Biochemist: The target is small ribosomal subunit protein uS8: MSLQDPIANFLTSIRNAQKARKKSIFSTYSKIKYEIAKILEKEGYIQNCDLKKKKFFCIKIVLKYFQKQPVIENIKRISKPGLRIYSKKKDIPKIMGGMGIVILSTSKGIMTDKKARKMNLGGEIICSIS

The starting nanobody, numbered sequentially, is: QVQLVESGGGSVQAGGSLRLSCAASGKNYIIDLVGWFRQAPGKEREGVAALITDHGTTYYADSVKGRFTVSLDNAKNTVYLQMNSLKPEDTALYYCAAIARPRDDRHGDNELTYWGQGTQVTVSA

Structure prediction before any mutation:
Amino acid sequence: MSLQDPIANFLTSIRNAQKARKKSIFSTYSKIKYEIAKILEKEGYIQNCDLKKKKFFCIKIVLKYFQKQPVIENIKRISKPGLRIYSKKKDIPKIMGGMGIVILSTSKGIMTDKKARKMNLGGEIICSIS
Amino acid sequence: QVQLVESGGGSVQAGGSLRLSCAASGKNYIIDLVGWFRQAPGKEREGVAALITDHGTTYYADSVKGRFTVSLDNAKNTVYLQMNSLKPEDTALYYCAAIARPRDDRHGDNELTYWGQGTQVTVSA
Repeated sequence: MSLQDPIANFLTSIRNAQKARKKSIFSTYSKIKYEIAKILEKEGYIQNCDLKKKKFFCIKIVLKYFQKQPVIENIKRISKPGLRIYSKKKDIPKIMGGMGIVILSTSKGIMTDKKARKMNLGGEIICSIS
Repeated sequence: QVQLVESGGGSVQAGGSLRLSCAASGKNYIIDLVGWFRQAPGKEREGVAALITDHGTTYYADSVKGRFTVSLDNAKNTVYLQMNSLKPEDTALYYCAAIARPRDDRHGDNELTYWGQGTQVTVSA
């Protein structure tokens, strides 16, 4: 029996859509998906995200490409419902020497590794993007 | 779980105002987003307004922007939709909706959408 992981499903949908060179995807709204999408937008990994109110609440994500290649090279789920992974503030990993990002869930919210270090916060390591 | 009860619907003349209320009840849940949807006869349900409770950020359909205002009263666990300058095309069954998760669900693994029963708004020319 597998555990439900809506975050993993969301990240996979982004990965698959970029492999298929789609312009955008829709995902059902959740707070953590929306916060991840906002970070991806702010960090330049997606073109934009927007809340859509069709028959129900959805997140529209407009994907980003450079010279016909996806801007996101790797997007990886790290902490999972069946195996949560945490980091202390001084142990937050750097992806590709700081060229990628790590998204954490901290006591002060969902944020990048850079912001978490600046705020001296550790937390649960949600995913990485490079 | 979470229950939503709408009120405040009714009939008004074009140009009039109504305030819809949506009372939320439920123990040990966090409401992450609330909003209003409407469905006119023969049409698909459409989103009207939404409020992300974390920072109070609001979203509105273009057809209602500037006329409708969504707000939340945390003390009463009640969401309001203030509808001003009503038009006949605003006639619809209005639904409150909420996205909520158990208080111990940090990541929204068990986040669900809850719907109210709807309240009718009729705007006559």

Structural biologist: Every structure and effect on binding here comes from computation, not experiment.

Biochemist: What does Gly108Tyr do in the binder's CDR3?

Structural biologist: It is expected to enhance affinity greatly, and becomes the baseline. Glycine has no steady contact, whereas tyrosine lies against target Lys31, Ile32 and Ile110, probably covering nonpolar surface that glycine leaves bare. Binder His55 and His107 also gain contacts with target Lys38 and Arg84, respectively, although the framework lets go of target Phe56.

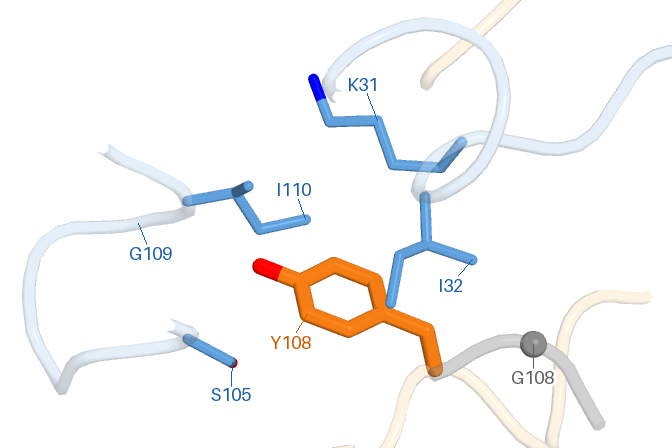
Gly108Tyr near target Lys31, Ile32 and Ile110, with the old residue gray, the new orange and the target's residues blue. In every panel, a dashed line is a polar contact in that particular model; some don't hold up in repeat predictions, and the text doesn't count them.

Biochemist: And Tyr59Trp, in CDR2?

Structural biologist: This swap is expected to enhance affinity, so it joins the baseline. Tyrosine touches target Leu51, Lys52, Lys53 and Phe57; tryptophan keeps all but Lys52, and binder Phe37, Ile99 and Trp115 now meet target Phe56. The broader ring may fit this patch of hydrophobic side chains and lysine stems better.

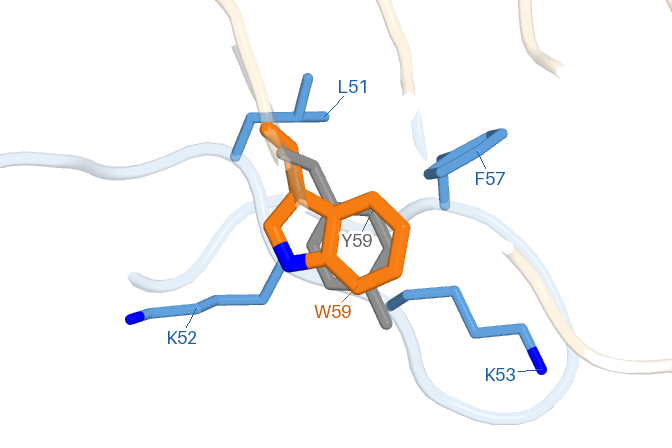
Tyr59Trp beside target Leu51, Lys52, Lys53 and Phe57.

Biochemist: How does Asp32Glu fare in CDR1?

Structural biologist: It is expected to reduce affinity sharply and is dropped. Aspartate rests against target Lys31, but glutamate meets target Phe26 in an altered pose, and binder Glu111 loses its packing against Lys31. With the charge unchanged, the extra length is the likely problem.

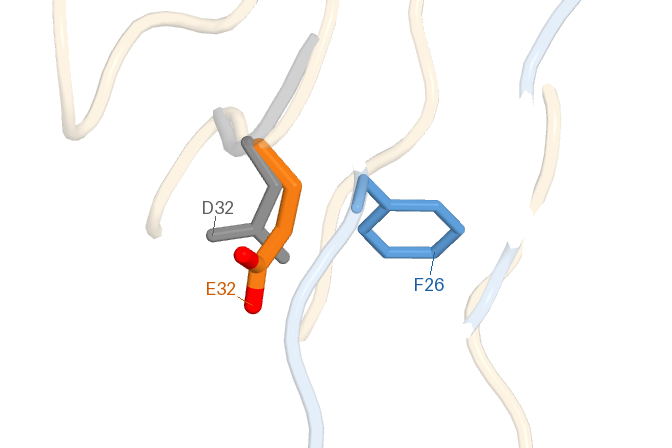
Asp32Glu near target Phe26, with the old binder overlaid on the new pose.

Biochemist: What about Gly35Ala/Tyr108Glu, in CDR1 and CDR3?

Structural biologist: A large reduction in affinity is expected, so the baseline stands. Alanine firms up a marginal contact with target Phe57, but glutamate trades tyrosine's packing for glancing contacts with target Pro6, Ile7, Ser30 and Ile32. CDR3 also loses its hydrogen bond to target Glu124 and salt bridge to target Arg84. A charge probably suits the tyrosine's site poorly, though neither swap is isolated.

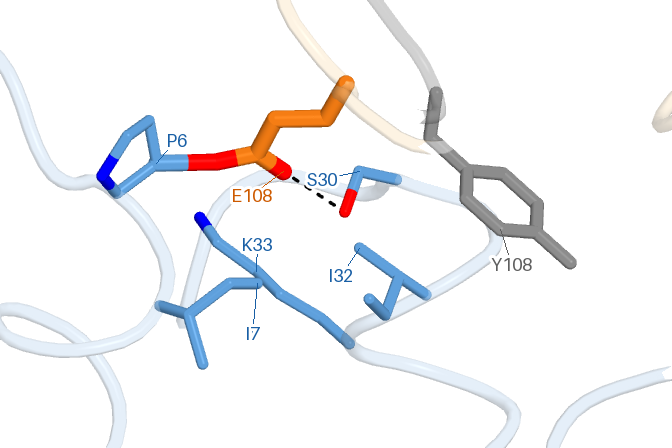
Tyr108Glu near target Pro6, Ile7, Ser30 and Ile32, with the old binder overlaid on the new pose.

Biochemist: And Asp32Glu/Tyr108Phe?

Structural biologist: This variant is expected to reduce affinity strongly. Binder residue 32 still touches target Lys31, as does phenylalanine, but the ring loses target Ile32 and Ile110. Since Asp32Glu is very costly alone, we can't tell how much tyrosine's hydroxyl matters.

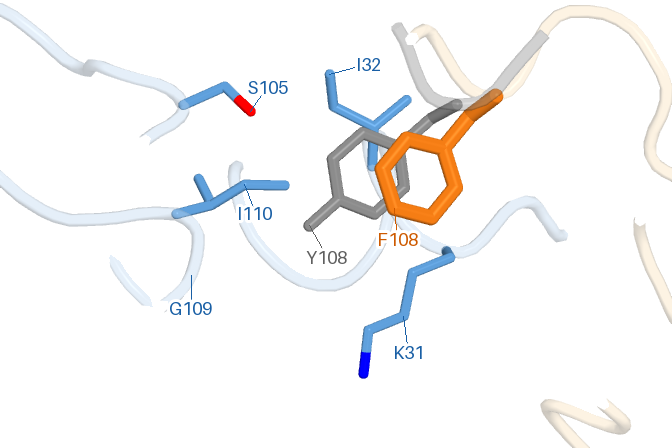
Tyr108Phe beside target Lys31, Ile32 and Ile110.

Biochemist: What happens with Arg101Lys in CDR3?

Structural biologist: Predicted affinity is essentially unchanged, and the baseline keeps arginine. Arginine sits near the like charge of target Lys31, while lysine has no stable contact. Binder Asp32 gains a hydrogen bond to target Tyr29 and a salt bridge to Lys31, but some packing against target Phe56 and Ser30 disappears, perhaps cancelling the benefit.

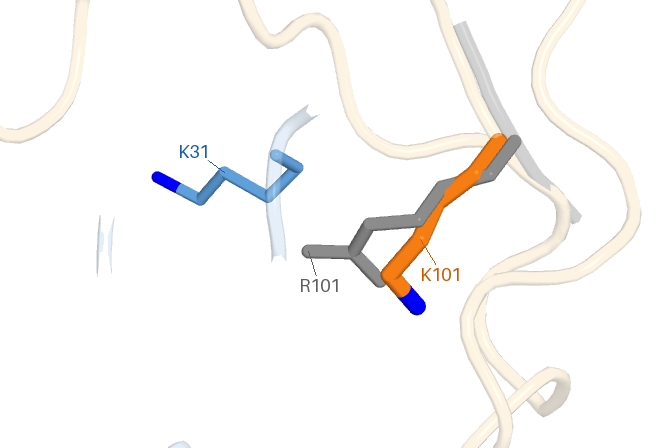
Arg101Lys near target Lys31.

Biochemist: How about Ile30Arg/His107Tyr, in CDR1 and CDR3?

Structural biologist: Together they are expected to reduce affinity, and neither is kept. Binder residue 30 has no lasting contact either way. Tyrosine retains histidine's packing against target Arg84 and Tyr86, but hydrogen-bonds to Tyr86 instead of target Glu124. That may be a poor trade, although the new arginine could also contribute.

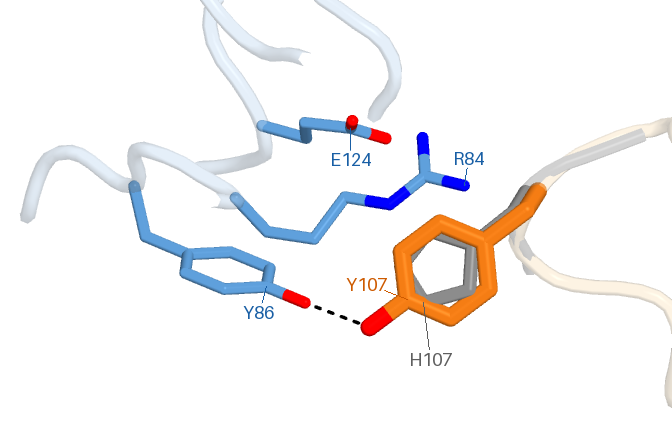
His107Tyr among target Arg84, Tyr86 and Glu124.

Biochemist: And Asp109Gln, further along CDR3?

Structural biologist: Affinity is expected to stay about level, so aspartate remains. Its salt bridge with target Arg84 becomes a hydrogen bond from glutamine, suggesting that a neutral polar partner suffices.

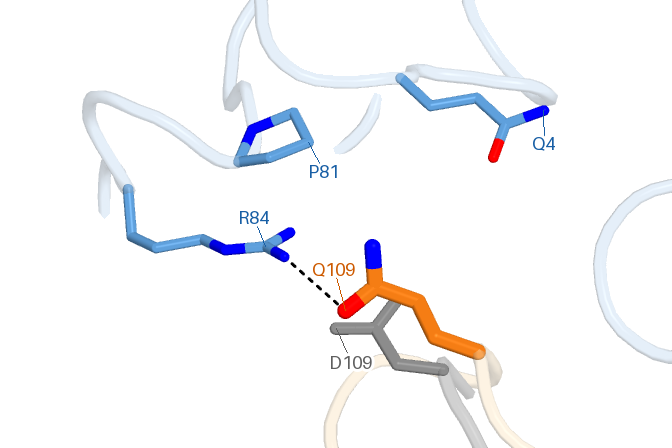
Asp109Gln near target Gln4, Pro81 and Arg84.

Biochemist: What does Thr57Arg do in CDR2?

Structural biologist: It is expected to reduce affinity markedly. Threonine's hydrogen bond to target Tyr34 gives way to a salt bridge with target Asp50, while binder Phe37, Ile99 and Trp115 all leave target Phe56. The new charge pair apparently cannot repay those losses.

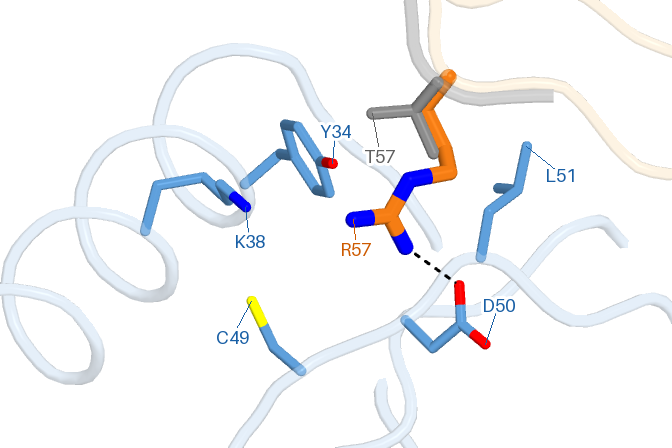
Thr57Arg near target Tyr34 and Asp50.

Biochemist: And Trp59Asp?

Structural biologist: That is expected to reduce affinity, so tryptophan stays. Aspartate still touches target Leu51 and Lys53, forming a salt bridge with the latter, but loses target Phe57. The framework gains contacts with target Lys53 and Lys55, while binder Thr57 loses its hydrogen bond and packing against target Phe56 thins. An aromatic surface seems more useful here than a complementary charge.

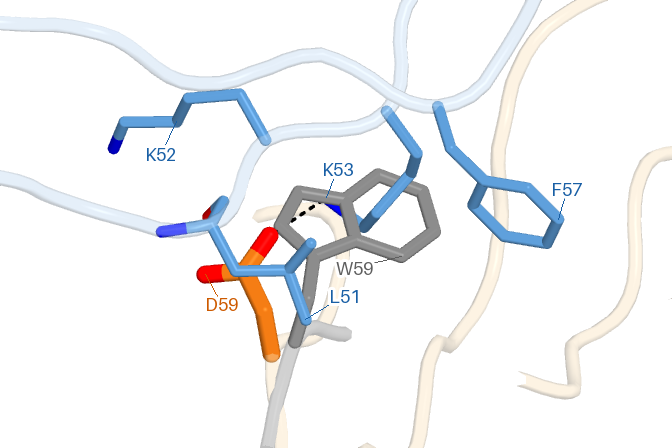
Trp59Asp beside target Leu51, Lys53 and Phe57.

Biochemist: How does Tyr108Ile compare with the baseline?

Structural biologist: Expected affinity falls steeply. Isoleucine touches the same target residues as tyrosine, Lys31, Ile32 and Ile110, so the contacts don't explain it. Perhaps a short, branched chain covers them less well than a flat ring.

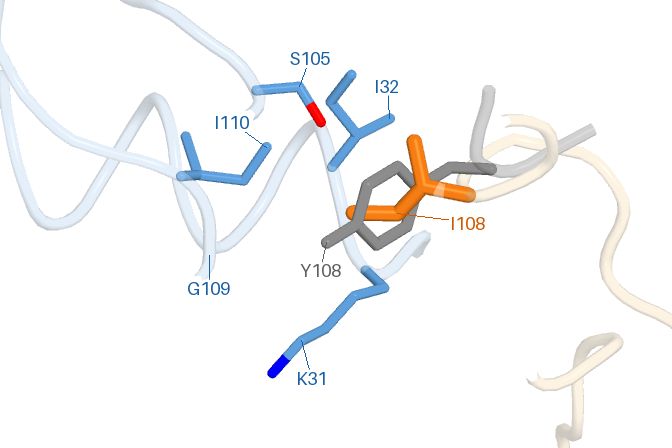
Tyr108Ile beside target Lys31, Ile32 and Ile110.

Biochemist: What about Asp54Glu/Tyr108Gln, in CDR2 and CDR3?

Structural biologist: The pair is expected to reduce affinity greatly. Either acid at binder position 54 forms a salt bridge with target Lys31 while lying near the like charge of target Glu35. Of tyrosine's target partners, glutamine keeps only Ile32, and contacts with target Phe56 vanish elsewhere. Losing the ring plausibly matters, but the swaps can't be separated.

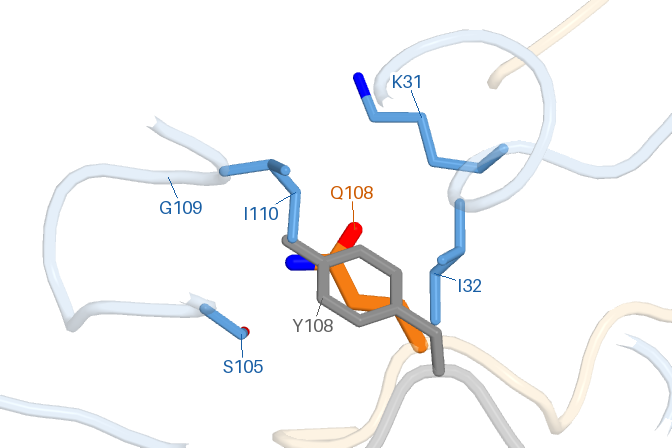
Tyr108Gln near target Lys31, Ile32 and Ile110.

Biochemist: And Leu33Tyr/Glu111Arg, in CDR1 and CDR3?

Structural biologist: Much lower affinity is expected, and the binder can't be placed reliably. In the baseline, leucine nestles among target Tyr29, Leu51 and Phe57, while glutamate touches target Ser30 and Lys31 and hydrogen-bonds to the latter's backbone. Tyrosine might crowd the first site, and arginine might repel the lysine.

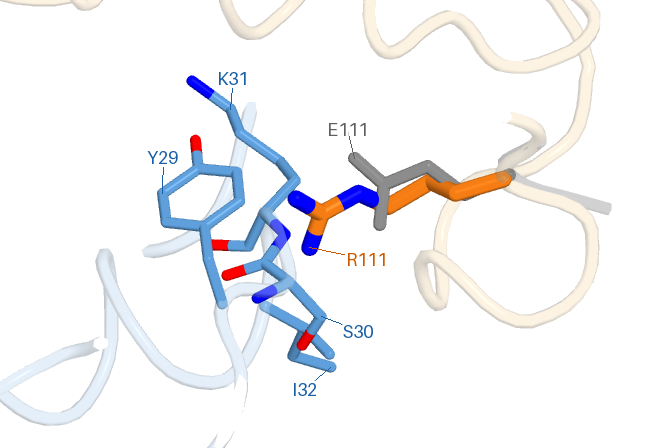
Glu111Arg near target Ser30 and Lys31, with the variant overlaid on the baseline pose.

Biochemist: What comes of Leu33Arg/Ile99Leu, in those same loops?

Structural biologist: They are expected to reduce affinity severely, with no dependable model of the complex. Arginine would bring charge into leucine's hydrophobic site, while changed branching at binder position 99 could disturb isoleucine's fit against target Tyr29 and Phe56. Either could contribute.

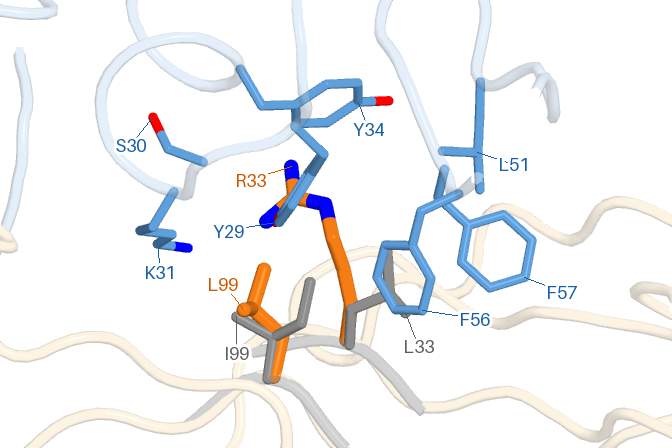
Leu33Arg/Ile99Leu near target Tyr29, Leu51, Phe56 and Phe57, overlaid on the baseline pose.

Biochemist: And Asp32Arg/Ile99Asp?

Structural biologist: Expected affinity drops far below the baseline's, and the binding geometry is uncertain. Arginine would put a positive charge beside target Lys31, and aspartate would replace a nonpolar contact with target Tyr29 and Phe56. Both are plausible causes.

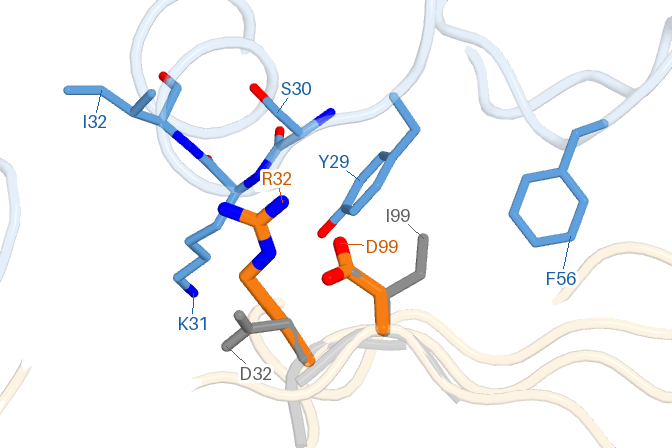
Asp32Arg/Ile99Asp near target Tyr29, Lys31 and Phe56, overlaid on the baseline pose.

Biochemist: How does Thr53Ile/Arg101Lys fare, in CDR2 and CDR3?

Structural biologist: It is expected to enhance affinity, and both swaps enter the baseline. Binder residue 53 has no steady contact before or after, and lysine again removes arginine's close approach to target Lys31. Binder Asp32 gains a hydrogen bond to target Tyr29 and binder Thr57 settles against target Tyr34, while some packing with target Phe56 and Ser30 goes. Arg101Lys alone is neutral, which points to an indirect effect of Ile53, alone or with the lysine.

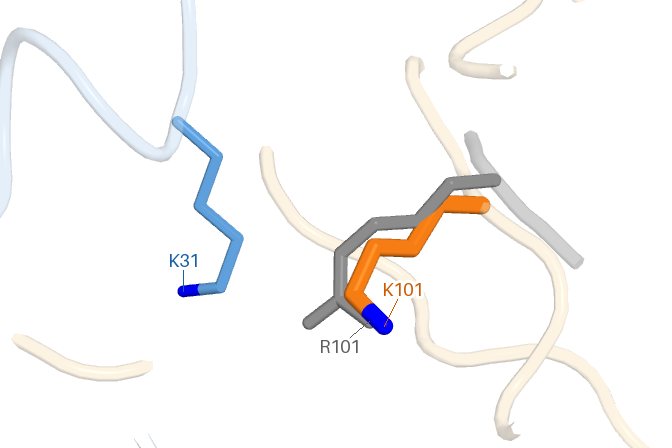
Arg101Lys in the Thr53Ile/Arg101Lys variant, near target Lys31.

Biochemist: What does Leu33His do?

Structural biologist: It is expected to reduce affinity drastically, so leucine stays. No trustworthy pose emerges, but the polar ring probably substitutes poorly for leucine against target Tyr29, Leu51 and Phe57. That reading also fits the tyrosine and arginine variants.

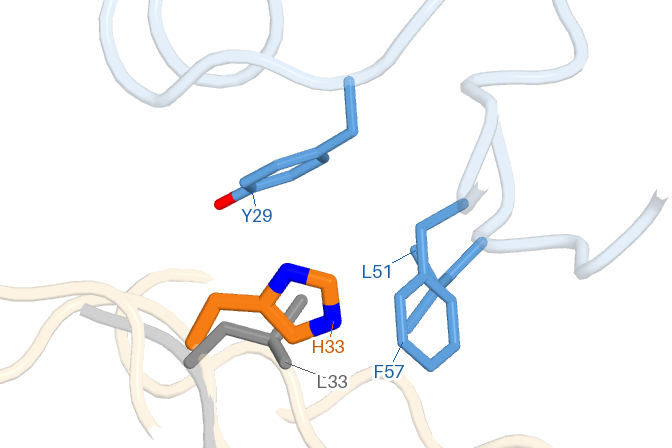
Leu33His near target Tyr29, Leu51 and Phe57, overlaid on the baseline pose.

Biochemist: Which design comes out best overall?

Structural biologist: Thr53Ile/Tyr59Trp/Arg101Lys/Gly108Tyr, which has a confidently modelled interface and is expected to enhance affinity greatly over the start. Its sequence is: QVQLVESGGGSVQAGGSLRLSCAASGKNYIIDLVGWFRQAPGKEREGVAALIIDHGTTWYADSVKGRFTVSLDNAKNTVYLQMNSLKPEDTALYYCAAIAKPRDDRHYDNELTYWGQGTQVTVSA

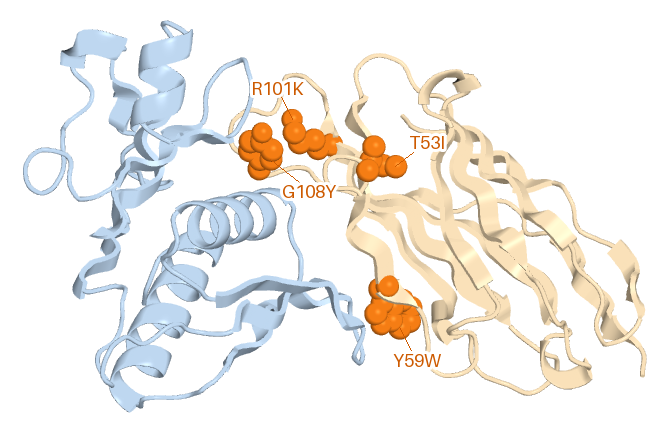
The final complex, with the target pale blue, the binder pale orange and the side chains changed from the start as orange spheres.

Biochemist: So what does this target want from a binder?

Structural biologist: The predictions favor well-fitted nonpolar packing: binder Tyr108 against target Lys31, Ile32 and Ile110, binder Leu33 and Trp59 around target Leu51 and Phe57, and binder Ile99 against target Tyr29. They also favor the binder's Ile53 and Lys101 together, though neither holds the target directly.

Around that packing, they favor keeping the binder's short Asp32 and Thr57, which hydrogen-bond to target Tyr29 and Tyr34, respectively. Binder Asp54 and Glu111 engage target Lys31, and binder His107 bonds to target Glu124, although none of the three is varied alone. Binder position 109 accepts aspartate or glutamine opposite target Arg84.

The predictions argue against lengthening binder residue 32, putting polar side chains at 33, giving up the ring at 108, or sacrificing existing contacts at 57 and 59 for a salt bridge.